Design review: a minibinder for an anti-sigma factor antagonist

A serine at the start of a helix is the landmark of this site, offering its backbone to the edge of a binder strand. It belongs to an anti-sigma factor antagonist from Planctomycetota, and the sequence used here may be one domain of that protein. The binder is a 69-residue minibinder. All structures and binding outcomes described here come from computation, and none has been measured.

Target sequence: MFERTRQGTVDLIRGDQSLTVATVEDFCKVLDSCMHQRRSRIVLDLSGIPLIDSRGMEMLVDYQRQSMSCGGAIKLASASNLCRDILKATNVIAMFDMFENSIAAIGSFAK

Starting binder: VPASREAREAFARRHLERLRRVLGGSARVTVDELPDDVFSFEIRRVSEPDEVAYLRARVDSDDPFLAAA

Computed backbone of the complex, before any changes:
């Protein structure tokens, strides 16, 4: 299950399932609900997401490219060691700002 | 432009070794060859062996793990 909550001007997304070919469609529906034509501010809280596969990473990259093209961003928070290591080993992490917790990630949108 | 057998084997070995080094003892990693210069890396958690992720990577790509999705 993936869910969205609003924290000021930021959409916070949490989940309790791995982000894989089996779940990516459900995740996309939640992301679509918070994508704006301009300046989306999204934090993905990875604390409840134990694994991510290539379909999950492709989806994150596609949405990040979409968000950045409109002046927004998707930021990642609270990744497990395994998820963080997968993102680093695949070099997908280079496309995202990573944060220790969602509070830090949300705060990063305030300049 | 297909990769040579030698280049394909070197690519698979390099990324398998890197994934195993990065993931350490928390996961087991195996590799399988797929068509079109793609390798599939199975990541299986030690603590939850039924929980598996598949990472695919394409040889000769600037972003190999993104190019094979």
């Amino acid at each position: 299950m993936f869910e969205r909550t609003r924290q000021g001007t930021v959409d916070l997304i949490r989940g309790d399932q791995s982000l894989t070919v089996a779940t990516v469609e459900d995740f996309c529906k939640v992301l679509d609900s918070c994508m704006h034509q301009r300046r989306s501010r999204i934090v993905l809280d990875l604390s409840g997401i134990p694994l991510i596969d290539s379909r999950g990473m492709e989806m994150l990259v596609d949405y990040q490219r979409q968000s950045m093209s409109c002046g927004g961003a998707i930021k990642l928070a609270s990744a497990s060691n395994l998820c963080r290591d997968i993102l680093k080993a695949t070099n997908v992490i280079a496309m995202f700002d990573m944060f220790e917790n969602s509070i830090a990630a949300i705060g990063s949108f305030a300049k | 432009v297909p990769a040579s057998r030698e280049a394909r084997e070197a690519f698979a070995r390099r990324h398998l070794e890197r994934l195993r080094r990065v993931l350490g003892g928390s996961a087991r990693v195996t590799v399988d060859e797929l068509p079109d210069d793609v390798f599939s890396f199975e990541i299986r958690r030690v603590s939850e062996p039924d929980e598996v992720a598949y990472l695919r990577a394409r040889v000769d790509s600037d972003d190999p793990f993104l190019a094979a999705a």

The serine is target S54. In the starting model, the binder's third strand runs past it and the loop before it, with binder Y54 and R56 hydrogen bonding to the serine through their backbones. The binder's first helix lies against target D85 and A89, and its C-terminal loop reaches target E58, V61, T90 and V92. Every substitution below is in the binder, and each candidate is made from the running best and compared with it.

With S26Q, predicted binding improves. The serine, in a binder loop, only grazes target L82. Glutamine reaches farther, resting against target N81 and L82 and hydrogen bonding to the L82 backbone and to D85. A longer side chain ending in an amide plausibly suits this mixed polar and greasy patch, enough to offset the loss of binder R18's hydrogen bond to the target K88 backbone. This candidate becomes the running best.

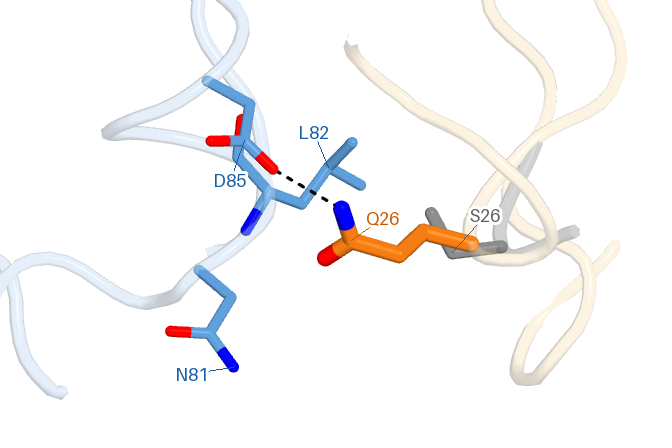
Binder S26Q beside target N81, L82 and D85, with the old side chain gray, the new one orange and target residues blue. Here and below, any dashes link polar atoms that lie close in one sampled model; the discussion ignores those that don't recur across predictions.

Flag on L55R/F65S/L66M/A69N: possible large affinity loss, with no reliable bound arrangement predicted. In the running best, binder L55 lies against target D53 and I86, while in the tail F65 meets target T90, L66 meets V61 and V92, and A69 meets E58. Putting a charge beside I86 and removing the ring beside T90 could each undo nonpolar packing, but the substitutions cannot be judged separately.

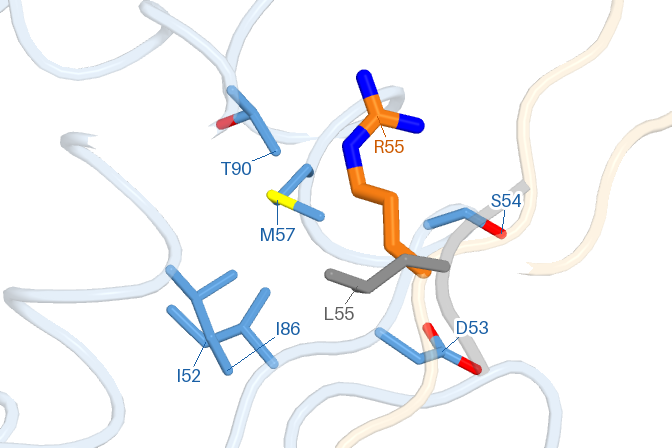
Binder L55R with target I52, D53, S54, M57, I86 and T90.

The A68V form of the binder is predicted to grip the target less tightly. Alanine at this tail position has no steady contact. Valine gains just a slight touch on target E58, while binder A69 loses its own contact there. The branched side chain may shift the tail for little return, and it is not kept here.

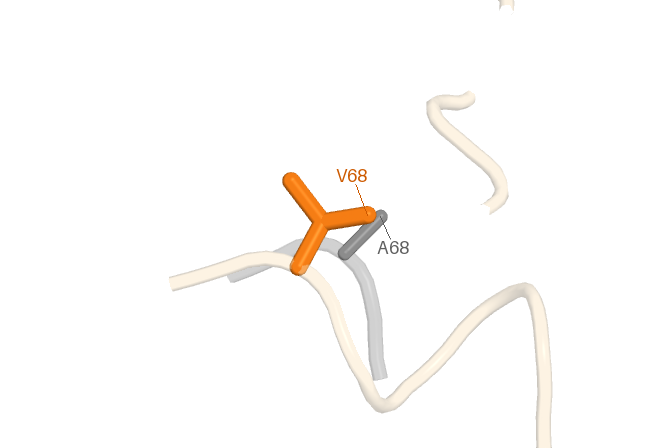
Binder A68V, with no target residue close enough to be drawn.

With V22A/Y54N/A67G/A68V, modelled binding improves. Shortening binder residue 22 loosens its contact with target D85 and A89. Binder N54 keeps the tyrosine's backbone-to-backbone hydrogen bond with target S54, so that bond does not require the ring. Binder G67 gains a backbone hydrogen bond to target E58, perhaps because glycine lets the tail bend more freely, while V68 has no steady contact. Elsewhere, binder E51 gains a hydrogen bond to target S18, and A69 leaves E58. No single substitution can take the credit, and the whole set enters the running best, including the valine that was unfavorable alone.

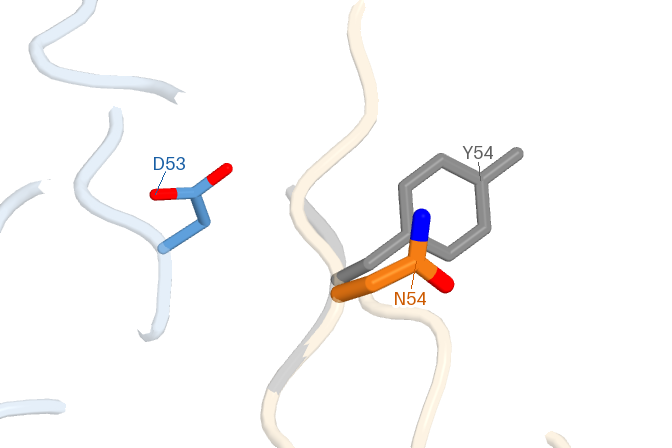
Binder Y54N beside target D53.

Flag on L23I/E51D/L55F/F65M: possible large affinity loss, and the model cannot place the binder with confidence. Binder L23 normally nestles against target L82, D85 and I86, with L55 also on I86, E51 at the S18, P50 and L51 loops, and F65 on T90. These substitutions look conservative, but they alter branching, reach or bulk all across the interface. Close shape matching may matter as much as chemical class. The running best stands.

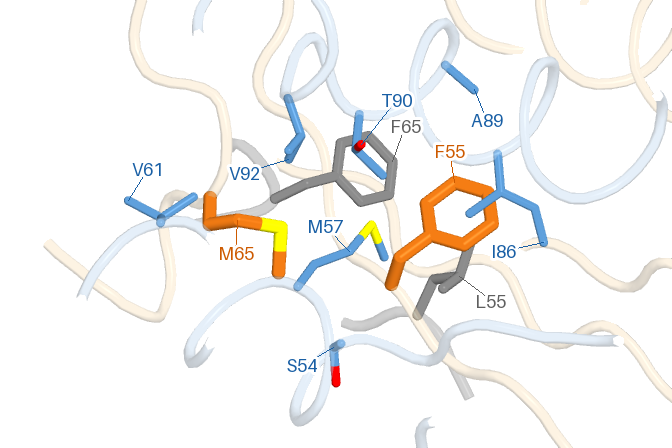
Binder L55F/F65M with target S54, M57, V61, I86, A89, T90 and V92.

The E51L/R56Y form of the binder is expected to hold the target less tightly. Leucine at binder position 51 still lies against target P50 and L51 but cannot hydrogen bond to S18. Tyrosine at 56 preserves the backbone bond to target S54. Binder R45 loses its packing against target P50 and L51, while binder I43 gains contact with target I86. The lost contacts cluster around position 51, which makes it the likelier cause. Neither substitution is kept.

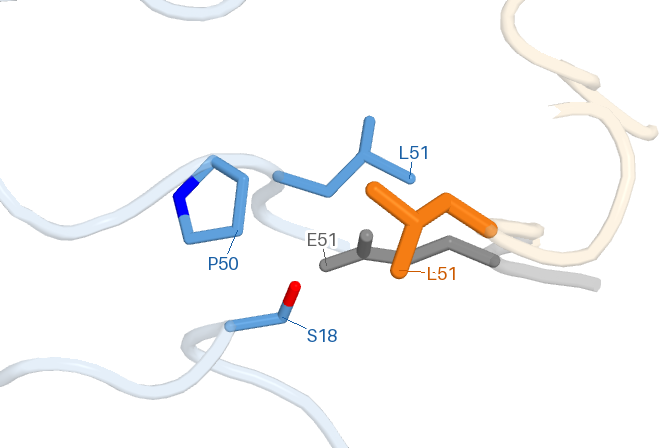
Binder E51L with target S18, P50 and L51.

With L23N/R56A/L66V/A69E, predicted binding weakens sharply, and no dependable complex emerges. Asparagine puts a polar group where binder L23 covers target L82 and I86. Binder R56, whose backbone bonds to target S54, is cut short, as is L66, now only skimming target E58, V61 and V92. Glutamate replaces an alanine lying against target S54 and R55, near the acidic E58. Lost hydrophobic cover and charge repulsion are both plausible, and the candidate is dropped.

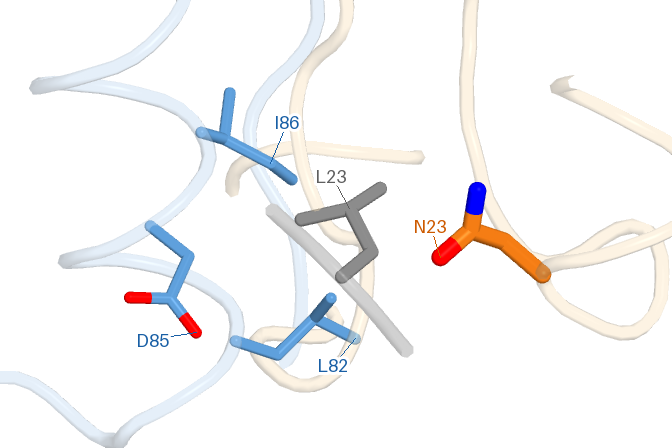
Binder L23N, laid onto the earlier design's pose, with target L82, D85 and I86.

Flag on L66I: possible no-op for affinity. The light contacts of this binder residue move from target E58, V61 and V92 to T90, N91 and V92, suggesting that either isomer can sit loosely on this surface. Binder E51's hydrogen bond to target S18 also disappears with no evident cost. The running best is unchanged.

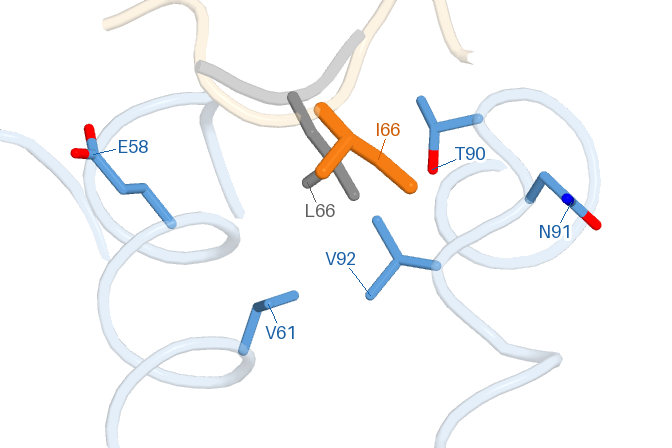
Binder L66I with target E58, V61, T90, N91 and V92.

The R56Y/L66I form of the binder grips the target less tightly in the prediction. Binder Y56 keeps the backbone bond to target S54 and adds packing there, while I66 brushes target R65 and V92. Binder I43 gains contact with target I86, but binder L23 loses it, and E51 comes away from target P50. Since L66I alone is neutral, the tyrosine or the pairing may unsettle the fit. The pair is set aside.

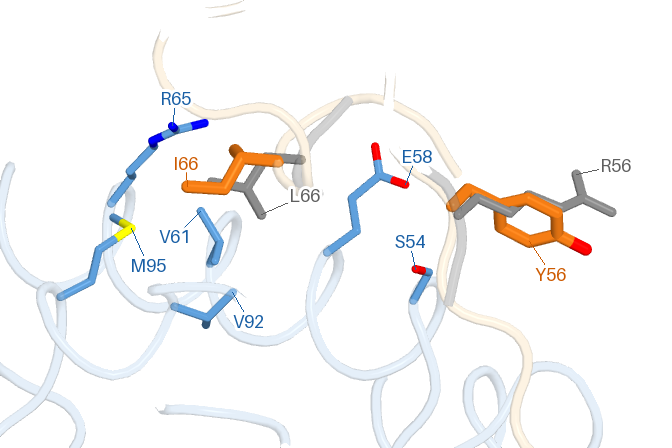
Binder R56Y/L66I with target S54, E58, V61, R65, V92 and M95.

With V52T/R56Y, computed binding holds about steady. Binder V52 is marginal to target T20 and L51, and threonine retains only the faint L51 contact. Y56 again bonds to and rests against target S54. Binder I43 gains target I86, and R45 loses target P50. The tyrosine is therefore tolerated in some company, though its added packing brings no evident benefit. The running best stays.

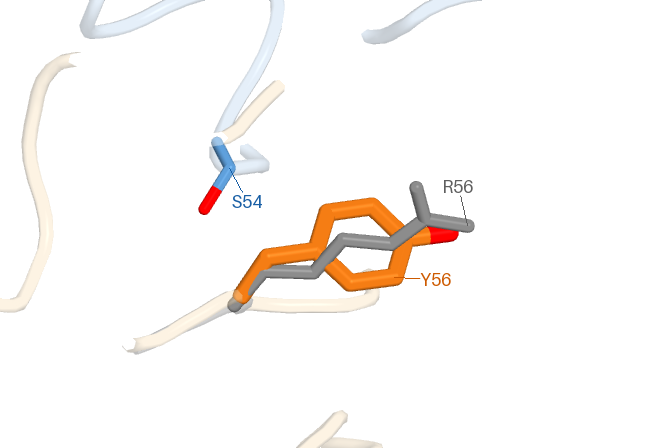
Binder R56Y beside target S54.

Flag on E51L: possible affinity loss. Alone, this substitution repeats the pattern seen in E51L/R56Y: packing against target P50 and L51 survives, the S18 hydrogen bond goes, binder R45 leaves that loop, and I43 gains target I86. The hydrogen bond is probably not the whole story, since L66I loses it without a predicted penalty. Glutamate may also help position binder R45 through their opposite charges, and it stays in the design.

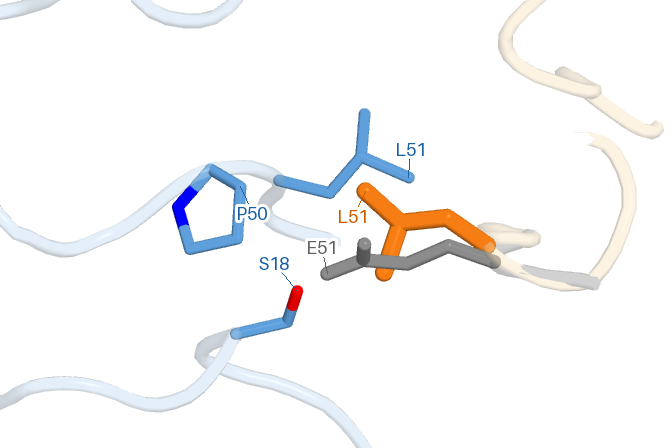
Binder E51L with target S18, P50 and L51.

The A27V/L66I form of the binder is predicted to grip the target more tightly. At binder position 27, on the first strand, valine turns a glancing contact with target L82 into real packing. It is both hydrophobic and comfortable in a strand. I66 makes the same light contacts with target T90, N91 and V92 as it does alone, where it is neutral, so valine is the likely source of the gain. Binder Q26 gives up its N81 contact and its hydrogen bonds to target L82 and D85, suggesting that covering L82 is worth more. Both substitutions join the running best.

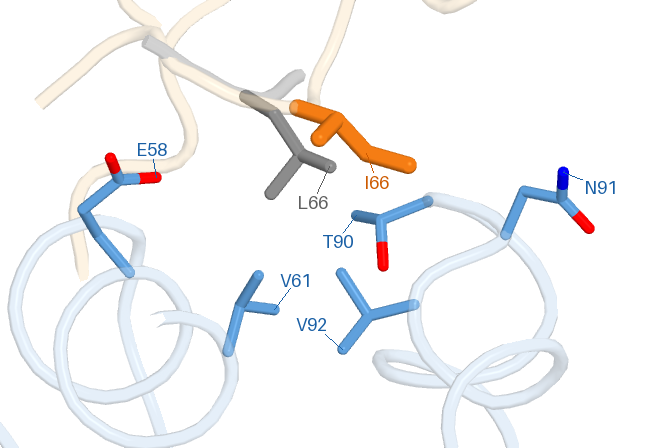
Binder L66I with target E58, V61, T90, N91 and V92.

With L19K/R45Y/A53I/I66V, expected binding falls steeply, and the binder has no trustworthy placement. Lysine brings a charge to a binder helix position just within reach of target A89. Tyrosine replaces the flexible arginine that spans target P50, L51 and L82. Isoleucine adds bulk where binder A53 already meets target L51 and D53, and valine shortens the lightly engaged residue 66. Crowding along the target loop is one possible explanation, and none of these is carried forward.

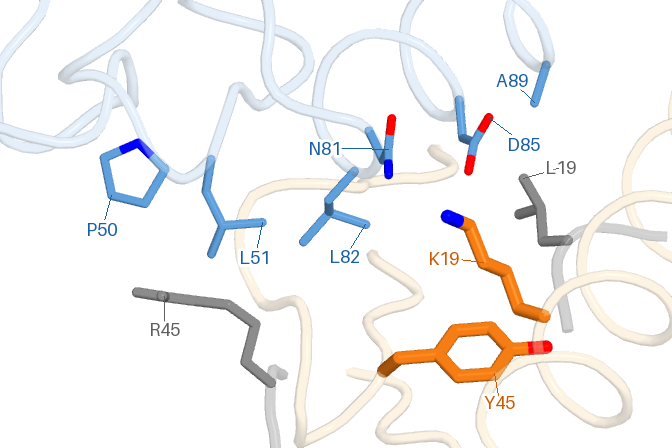
Binder L19K/R45Y, laid onto the earlier design's pose, with target P50, L51, N81, L82, D85 and A89.

Flag on E51D/V68I: possible large affinity loss. Aspartate keeps the binder's hydrogen bond to target S18 and its packing against target L51. Isoleucine at 68 still skims target E58 and gives up only a faint contact with S54. These small differences do not explain so large a drop, and the running best is retained.

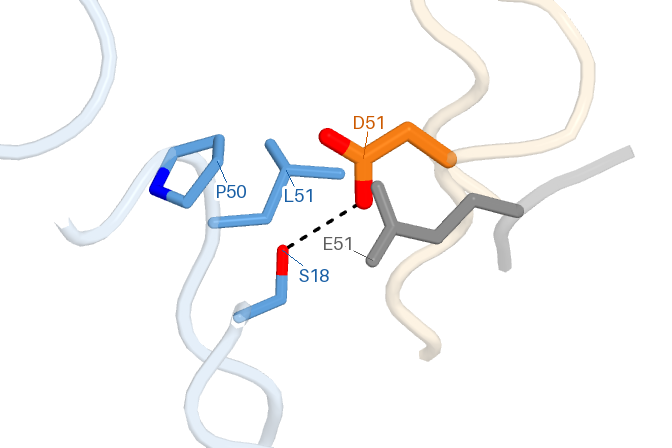
Binder E51D with target S18, P50 and L51.

The A53V/I66L form of the binder is modelled as gripping less tightly. Binder V53 meets the same target L51 and D53 as alanine. L66 trades light contacts with target T90 and N91 for V61 and R65, keeping V92, and binder R18 gains packing against target A89. Leucine and isoleucine at 66 are interchangeable in the earlier single test, so suspicion falls on valine, which may be too bulky this close to the target loop. The candidate is not kept.

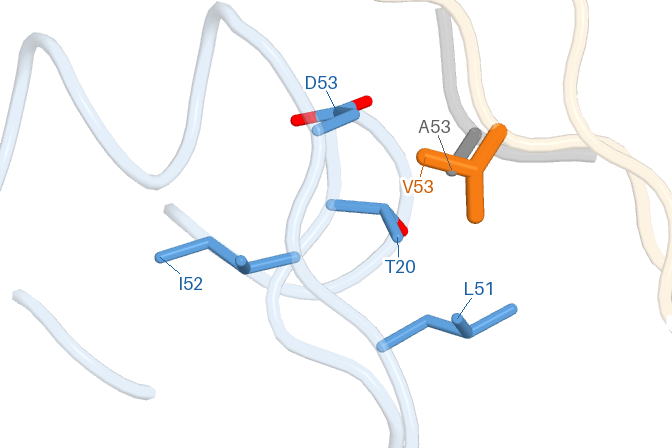
Binder A53V with target T20, L51, I52 and D53.

With F65Y/V68L, predicted binding weakens. Binder Y65 rests against target T90 as phenylalanine does, and its hydroxyl finds no hydrogen bond to the target. L68 only brushes target E58, while binder I66 settles more firmly against V92. An unpaired hydroxyl or extra bulk in the tail could be responsible, but the contacts do not decide it.

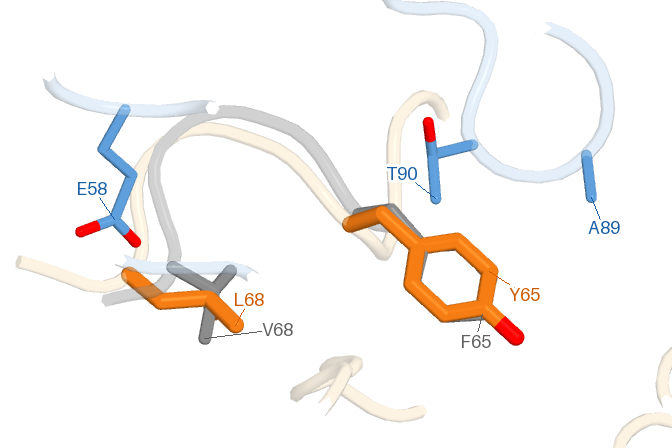
Binder F65Y/V68L with target E58, A89 and T90.

The best design overall is the A27V/L66I candidate, which carries V22A/S26Q/A27V/Y54N/L66I/A67G/A68V relative to the start. Its predicted binding is far better than the starting binder's, and its interface is modelled with confidence.

Final binder: VPASREAREAFARRHLERLRRALGGQVRVTVDELPDDVFSFEIRRVSEPDEVANLRARVDSDDPFIGVA

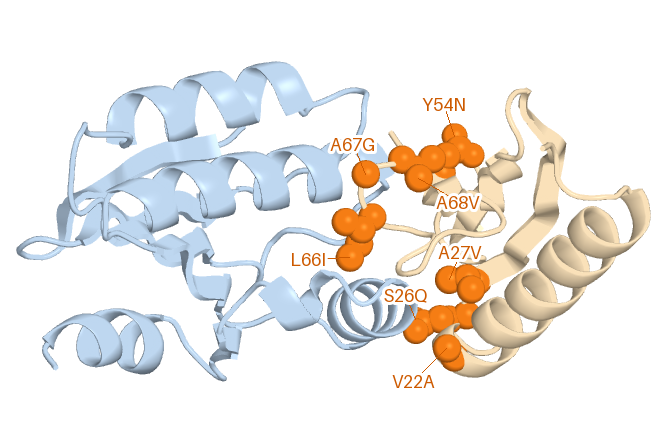
The final complex, with the target pale blue, the binder pale orange and side chains that differ from the start as orange spheres.

The predictions favor a binder that lays a strand along target L51 to S54 and covers the neighboring L82 and I86 with well-fitted hydrophobic side chains. Binder positions 54 and 56 hold target S54 through their backbones, leaving some freedom of side chain, while position 53 appears best left as alanine. Binder L23, V27 and L55 supply the hydrophobic cover, and both improvements involving positions 26 and 27 come with closer contact to target L82. At the target's S18, P50 and L51 loops, the preferred binder residues are glutamate at 51 and the long, flexible arginine at 45.

At the other end, the models favor phenylalanine at binder 65 against target T90, leucine or isoleucine at 66, and alanine at 69 beside target R55 and E58. Binder R18 and D63 add hydrogen bonds to the target A89 backbone and to N91, though neither is tested by substitution. The clearest thing to avoid is leucine at binder 51. On the less certain evidence of combined substitutions, the predictions also discourage aspartate there, extra bulk at 53 or 68, tyrosine at 65, and polar or reshaped side chains at 23 and 55.